# Reading an antibody interface through its variants

The target is a bacterial VOC domain-containing protein.

Target sequence: MNPFSHIDLRVTSLEKVLPFYEKFLPELGFTKTYHSTNWKVFAAEGTLPSVAYFAITEDVSHSPNQNLIGFWVKDRIEVDRLSQLIKEIGGRITSGPQQFPISPTYYAVYFEDPCGNQYEIVHRLN

Starting antibody Fv, numbered sequentially along each chain: VH: QVQLVQSGAEVKKPGASVKVSCKAFGYTSLYTLIHWVRQAPGQGLEWVGWIFPLRGNTKYAQKFQGRVTMTRDTSISTAYMELSRLRSDDTAVYYCARTGVTNNNLPMAVWGQGTMVTVSS VL: DIQMTQSPSSVSASVGDRVTIACRASQDVDDKLNWYQQRPGKAPQLLIYAADKLQSGVPSRFSGSGSGTDFTLTINSLQPEDFATYYCQQGDNWTFTFGGGTKLEIK

Predicted structure:
Amino acid sequence: MNPFSHIDLRVTSLEKVLPFYEKFLPELGFTKTYHSTNWKVFAAEGTLPSVAYFAITEDVSHSPNQNLIGFWVKDRIEVDRLSQLIKEIGGRITSGPQQFPISPTYYAVYFEDPCGNQYEIVHRLN
Amino acid sequence: QVQLVQSGAEVKKPGASVKVSCKAFGYTSLYTLIHWVRQAPGQGLEWVGWIFPLRGNTKYAQKFQGRVTMTRDTSISTAYMELSRLRSDDTAVYYCARTGVTNNNLPMAVWGQGTMVTVSS
Amino acid sequence: DIQMTQSPSSVSASVGDRVTIACRASQDVDDKLNWYQQRPGKAPQLLIYAADKLQSGVPSRFSGSGSGTDFTLTINSLQPEDFATYYCQQGDNWTFTFGGGTKLEIK
Repeated sequence: MNPFSHIDLRVTSLEKVLPFYEKFLPELGFTKTYHSTNWKVFAAEGTLPSVAYFAITEDVSHSPNQNLIGFWVKDRIEVDRLSQLIKEIGGRITSGPQQFPISPTYYAVYFEDPCGNQYEIVHRLN
Repeated sequence: QVQLVQSGAEVKKPGASVKVSCKAFGYTSLYTLIHWVRQAPGQGLEWVGWIFPLRGNTKYAQKFQGRVTMTRDTSISTAYMELSRLRSDDTAVYYCARTGVTNNNLPMAVWGQGTMVTVSS
Repeated sequence: DIQMTQSPSSVSASVGDRVTIACRASQDVDDKLNWYQQRPGKAPQLLIYAADKLQSGVPSRFSGSGSGTDFTLTINSLQPEDFATYYCQQGDNWTFTFGGGTKLEIK
């Protein structure tokens, strides 16, 4: 069982980032949504308690920091495909997609959401 | 947009060490290599090595193994190159350079202004 | 280390001329070859990356070609600002090597 139940992320403007997340998170399997005025949840499909979710809450005083959230994908082709999608939907590529000198098989792209929160999509076997 | 600013010129005697700094302004880049490249007066470009700021791992040209150390302080967006046991043929301009964001082959897309290091008796 | 042989070491040309500069790697570097321009007293500037891709802001009179071991930089219709030194650089396997440079001088 994956030990991560959820992530609660702050964003400076929900209105600004929602078009990005609404297209991005379903590609990672977070396909069920719940919402209110100042937050939105993207949940994975499945049977509890093994259902992870990603929640996005507006906080106008939030500013990005050096925290990094990485997502697994199954192969390098998916890293490339999602990196192209990220560019199209308003994300900002900060490095890659390419091999990185972290491990022999480390293939990744680094990017930001529209408010500057930092992410990685990675395929690695070691 | 992104700018690399290096520390000032240094004059050293043979056998000493020098440490050059490279501070990034504008967009912070933990995820791109910082290269060091030198150029002796009237000569070509010579790659010294790189550091990957995210992990702090490095790679050096064989010629410099054992004499160069590259470090960084991510809290102030600064990379460092230290060269020890200096000799007169280490006299050169030392550049830092950063790779591009979307370039697959890690080209040196942004360059600092250079730091002159003079090694003389 | 991969050796990079750049030729010619210098070339004299006139404004409006077409110039080609060659770069050879001692082993296959795929498309991991970049070109830089250095004007006197200035830091180098990236012109071409991945053998044939033009860096943003670089005039279209510059082009690159080649793969594997043999690479060419072409400058069409030389302008006064193009008289500089040009370097190729390989980046295969996280090691980096520059060619010896080609000085382009006004005839």

Nothing here has been tested at the bench: all structures and effects on binding are computed predictions.

## 1. VH Y31->L, T32->R and F52->W

The first variant combines VH Y31->L and T32->R in CDR-H1 with F52->W in CDR-H2, and it underperforms badly in silico. In the starting design, VH Y31 rests against target L68, Y110 and Q118 and hydrogen-bonds to Q118. VH F52 lies against target F100 and I102, while VH T32 only grazes the surface. The variant cannot be placed reliably, so no single replacement can be blamed.

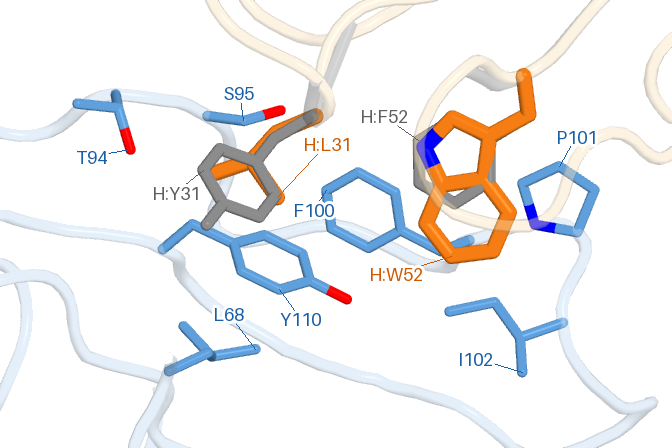
VH Y31->L and F52->W overlaid on the earlier pose, with old side chains in gray, new ones in orange and target residues, including L68, F100 and Y110, in blue. The close-ups each come from a single predicted structure, whose polar contacts are dashed; some don't hold up in repeat predictions, and the text doesn't count them.

## 2. VH F52->W and N104->Y

Pairing VH F52->W with N104->Y in CDR-H3 is predicted to diminish binding sharply. VH N104 only brushes target P97 and Q98, whereas VH F52 sits against hydrophobic side chains. Both replacements add bulk, so crowding is plausible, but the variant's position is too uncertain to show it.

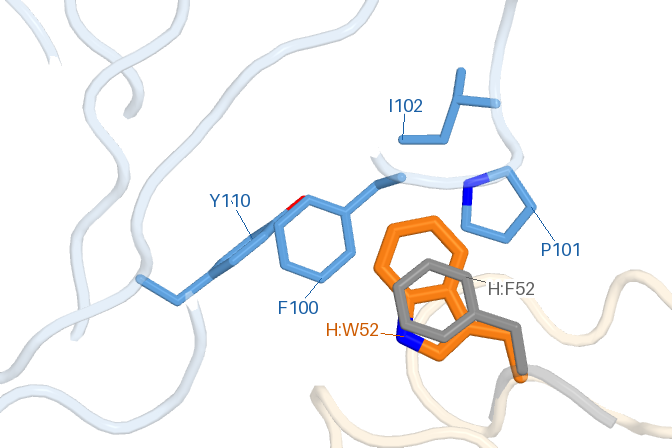
VH F52->W beside target F100, P101, I102 and Y110.

## 3. VH R55->T

On its own, VH R55->T in CDR-H2 underperforms by a wide margin in silico. The arginine leans on target I102, a reminder that a charged residue can offer a long nonpolar stem. Threonine may be too short to do the same, although no dependable complex emerges to confirm this.

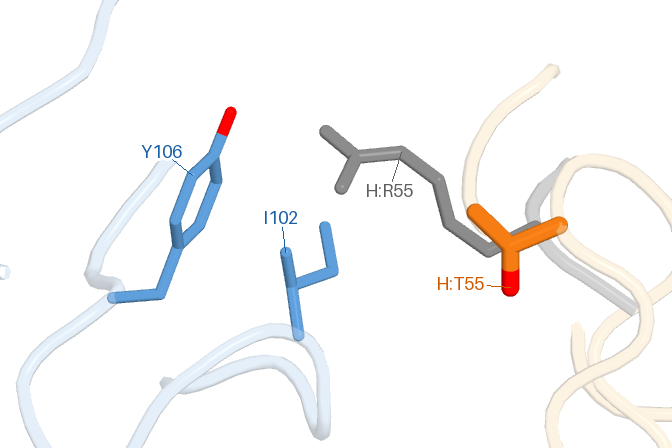
VH R55->T overlaid on the earlier pose, near target I102 and Y106.

## 4. VH R55->K and L106->D

VH R55->K together with L106->D in CDR-H3 is predicted to diminish binding. Lysine keeps the positive charge near target I102 but changes its shape, and aspartate puts a negative charge where leucine lay against target Q98. The new contacts are uncertain, and either change could be responsible.

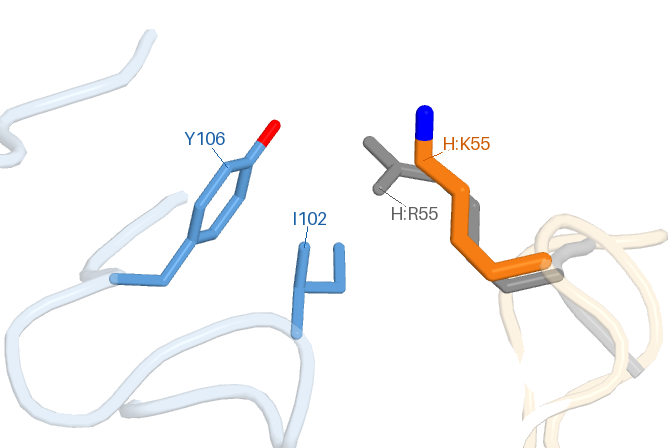
VH R55->K with target I102 and Y106.

## 5. VH N57->S

The single CDR-H2 replacement VH N57->S heavily underperforms in silico. Asparagine hydrogen-bonds to the backbone of target P101. Serine is also polar but shorter, so it probably cannot span the gap. That remains an inference, since the variant has no well-defined placement.

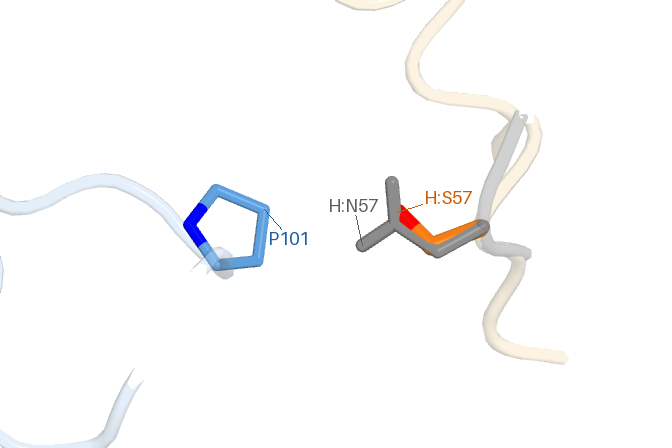
VH N57->S next to target P101.

## 6. VH Y31->F, N104->P and L106->H

Together, VH Y31->F, N104->P and L106->H are predicted to diminish binding greatly. Phenylalanine lacks the hydroxyl that tyrosine can offer target Q118, proline constrains CDR-H3, and histidine alters the surface facing target Q98. With no trustworthy model of the complex, these possible costs cannot be separated.

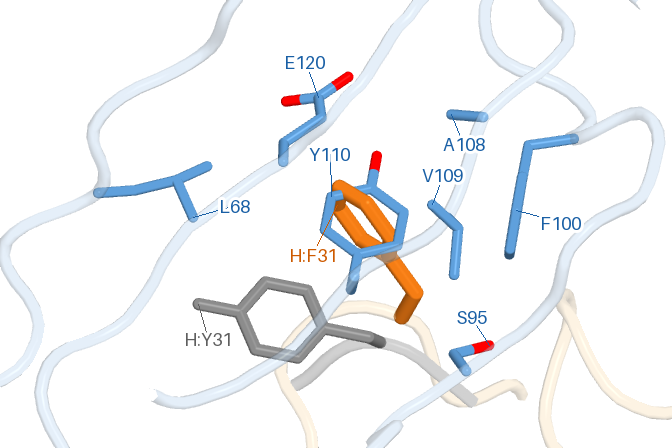
VH Y31->F overlaid on the earlier pose, among target residues including L68, S95 and Y110.

## 7. VH Y27->Q

With VH Y27->Q in CDR-H1, predicted binding is essentially unchanged. Tyrosine lies against target R92, which glutamine hardly reaches, while VH Y31 gains contact with target T94 and S95. The ring at VH 27 therefore seems dispensable. The replacement is not kept, and the start remains the best design so far.

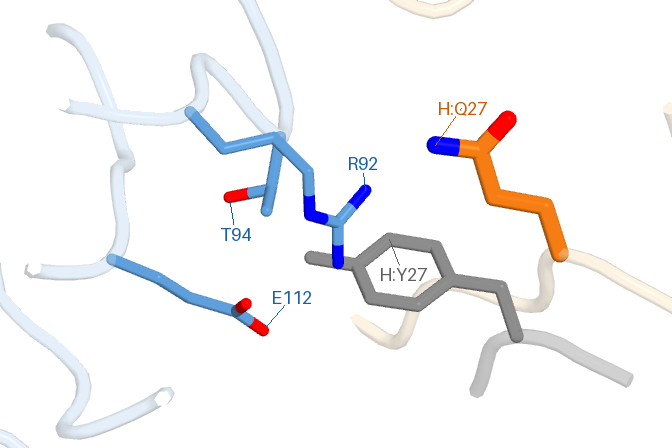
VH Y27->Q near target R92, T94 and E112.

## 8. VH V101->P

In CDR-H3, VH V101->P underperforms severely in silico. Valine rests on target T94 and makes a backbone-to-backbone hydrogen bond with target G96. Proline has no amide hydrogen and restricts backbone angles, so it may disrupt that pairing or reshape the loop. How this variant would sit is unclear.

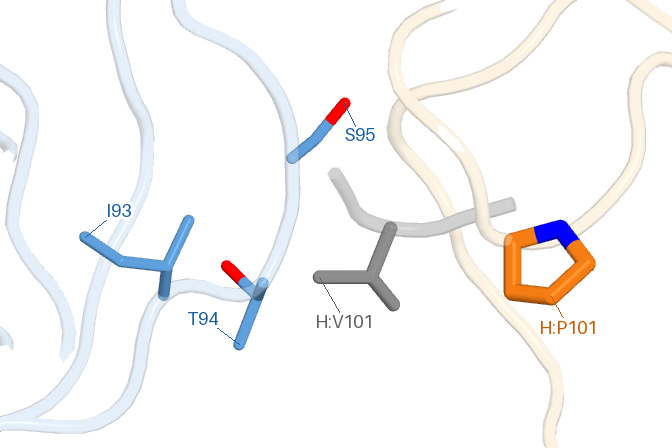
VH V101->P alongside target I93, T94 and S95.

## 9. VH R55->I and VL W94->F

Combining VH R55->I with VL W94->F in CDR-L3 is predicted to diminish binding steeply. Beforehand, the arginine meets target I102 and the tryptophan covers target Q99, F100 and P101; afterward, no reliable arrangement is found. Suspicion falls on losing VH R55, since its replacement by threonine was costly alone.

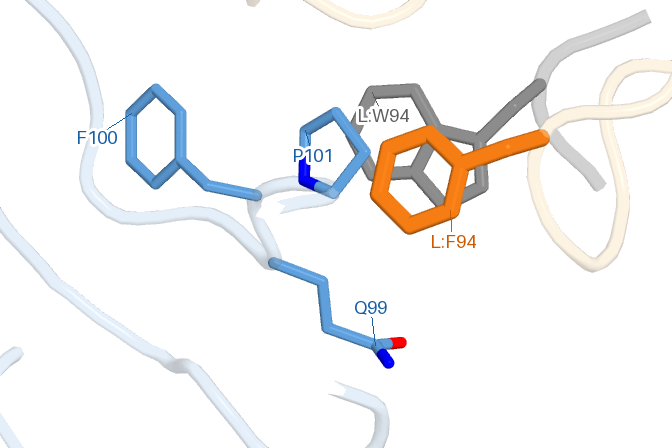
VL W94->F facing target Q99, F100 and P101.

## 10. VH L54->F and VL W94->F

This variant pairs VH L54->F in CDR-H2 with VL W94->F, and it outperforms the start in silico. VL F94 covers the same target stretch as tryptophan, Q99 to P101, so the smaller ring appears sufficient. VH L54 sat against target Y110, whereas F54 only skims target L68 and Y110, so the contacts do not explain the gain. Both replacements carry forward into the best design so far.

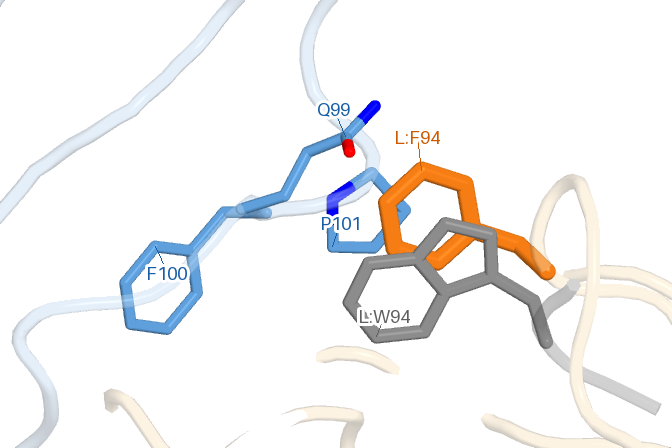
VL W94->F against target Q99, F100 and P101.

## 11. VH L30->R

VH L30->R in CDR-H1 is predicted to boost binding substantially. Leucine simply rests against target Q66. Arginine keeps that contact and adds hydrogen bonds to the backbone and side chain of Q66 and to target Q118. A long hydrogen-bond donor appears to suit these polar amides far better than a hydrocarbon does. Elsewhere, VH F54 settles onto target Y110 and VH L106 eases away from target Q98. This becomes the best design so far.

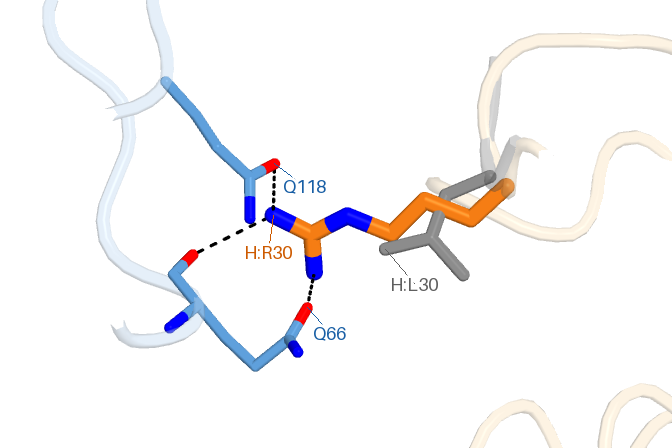
VH L30->R with target Q66 and Q118.

## 12. VH S29->N, Y31->R and F52->A

A variant carrying VH S29->N, Y31->R and F52->A greatly underperforms the best design so far in silico. VH S29, in CDR-H1, hydrogen-bonds to the backbone of target T94. The other replacements remove rings that cover target L68, Y110, F100 and I102. Lost hydrophobic contact is a likely cost, though the changes come together and the resulting geometry is unresolved.

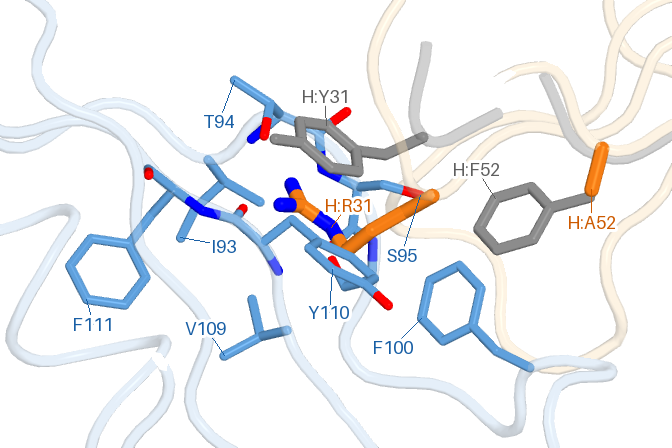
VH Y31->R and F52->A overlaid on the earlier pose, near target residues including S95, F100 and Y110.

## 13. VH L106->Q and VL F94->S

VH L106->Q with VL F94->S is predicted to diminish binding drastically. VH 106 touches the target only lightly either way. Serine at VL 94, however, gives up the ring's contact with target Q99, F100 and P101. That is the likelier cause, and a new contact between VH F52 and target P101 does not make up the loss.

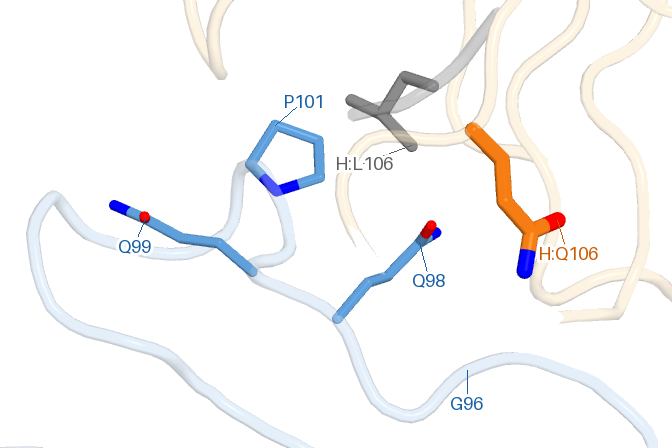
VH L106->Q near target G96, Q98, Q99 and P101.

## 14. VH R30->V

Tested alone, VH R30->V underperforms in silico. Valine makes no lasting contact with the target, so the hydrogen bonds to target Q66 and Q118 disappear, although VH L106 returns to target Q98. As with leucine, the comparison suggests that this position benefits from length and a polar tip.

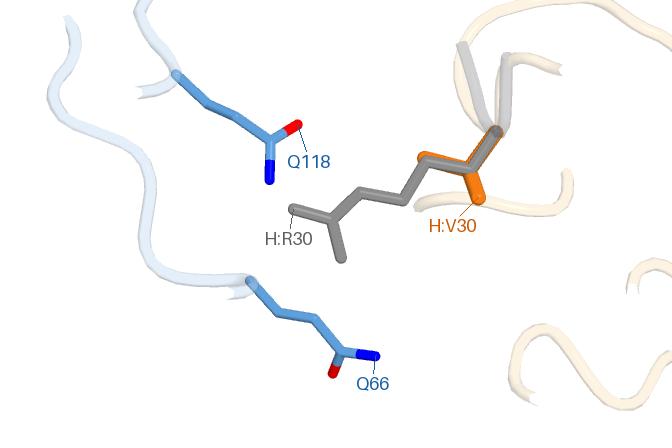
VH R30->V beside target Q66 and Q118.

## 15. VH R30->L, N57->T and L106->Y

The combination of VH R30->L, N57->T and L106->Y is predicted to diminish binding strongly. The tyrosine lies against target Q98 and Q99 and hydrogen-bonds to the Q99 backbone. But VH 30 and 57 lose their hydrogen bonds, keeping only glancing contact with target Q66 and P101 respectively, and VH F54 loosens from target Y110. Those losses probably outweigh anything the tyrosine adds.

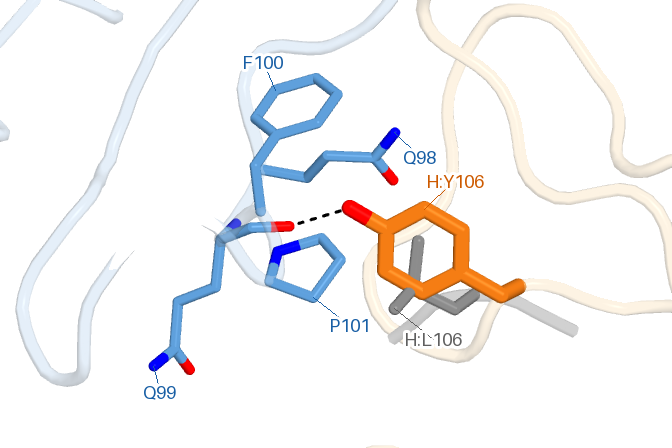
VH L106->Y with target Q98, Q99, F100 and P101.

## 16. VH S29->H, N105->S and L106->N

With VH S29->H, N105->S and L106->N, the variant outperforms the best design so far in silico. Histidine retains the hydrogen bond to the target T94 backbone and also rests against that residue. VH N106 hydrogen-bonds to target Q98, while VH S105 has no persistent contact.

CDR-H3 also shifts its hold: VH V101 lets go of target I93, T94 and G96, and VH T102 moves against target G96 and P97. No replacement can be credited individually, and all three are kept.

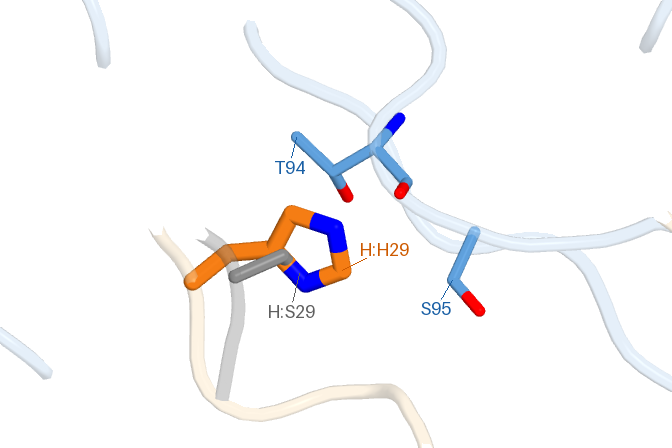
VH S29->H next to target T94 and S95.

## The resulting design

Variant 16 is the best overall and far outperforms the start in silico. It carries VH S29->H, L30->R, L54->F, N105->S and L106->N, plus VL W94->F.

Final sequence: VH: QVQLVQSGAEVKKPGASVKVSCKAFGYTHRYTLIHWVRQAPGQGLEWVGWIFPFRGNTKYAQKFQGRVTMTRDTSISTAYMELSRLRSDDTAVYYCARTGVTNNSNPMAVWGQGTMVTVSS VL: DIQMTQSPSSVSASVGDRVTIACRASQDVDDKLNWYQQRPGKAPQLLIYAADKLQSGVPSRFSGSGSGTDFTLTINSLQPEDFATYYCQQGDNFTFTFGGGTKLEIK

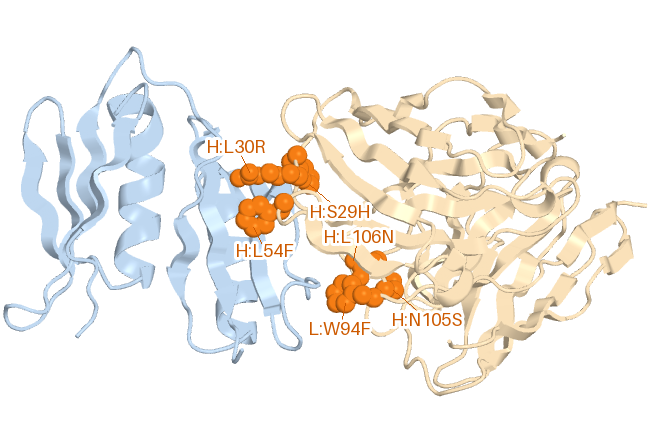
The whole final complex, with the target in pale blue, the binder in pale orange and side chains that differ from the start as orange spheres.

## What this target wants

At target Q66 and Q118, the predictions favor a long hydrogen-bond donor. Arginine at VH 30 is the only gain traced to a single replacement, and it ranks above both leucine and valine. Beside it, they favor tyrosine at VH 31, combining a ring against target L68 and Y110 with a hydrogen bond to Q118, although that position is never changed alone. VH F54 shares this hydrophobic patch in the final model.

Around the target loop from Q99 to I102, the favored design supplies aromatic rings at VH 50, VH 52 and VL 94, where phenylalanine appears to be enough. Single replacements support keeping the long VH R55 against target I102 and VH N57 bonded to the target P101 backbone.

Along target T94 to Q99, the best model uses polar side chains that form hydrogen bonds: VH H29, T102, N104 and N106. Their individual worth is untested, while VH 27 tolerates glutamine in place of its ring.

The predictions argue against shortening VH R55 or N57, putting an aliphatic residue at VH 30 and placing proline at VH 101. With less certainty, because the changes come in combinations, they also argue against replacing VH Y31 or F52 and removing the ring at VL 94.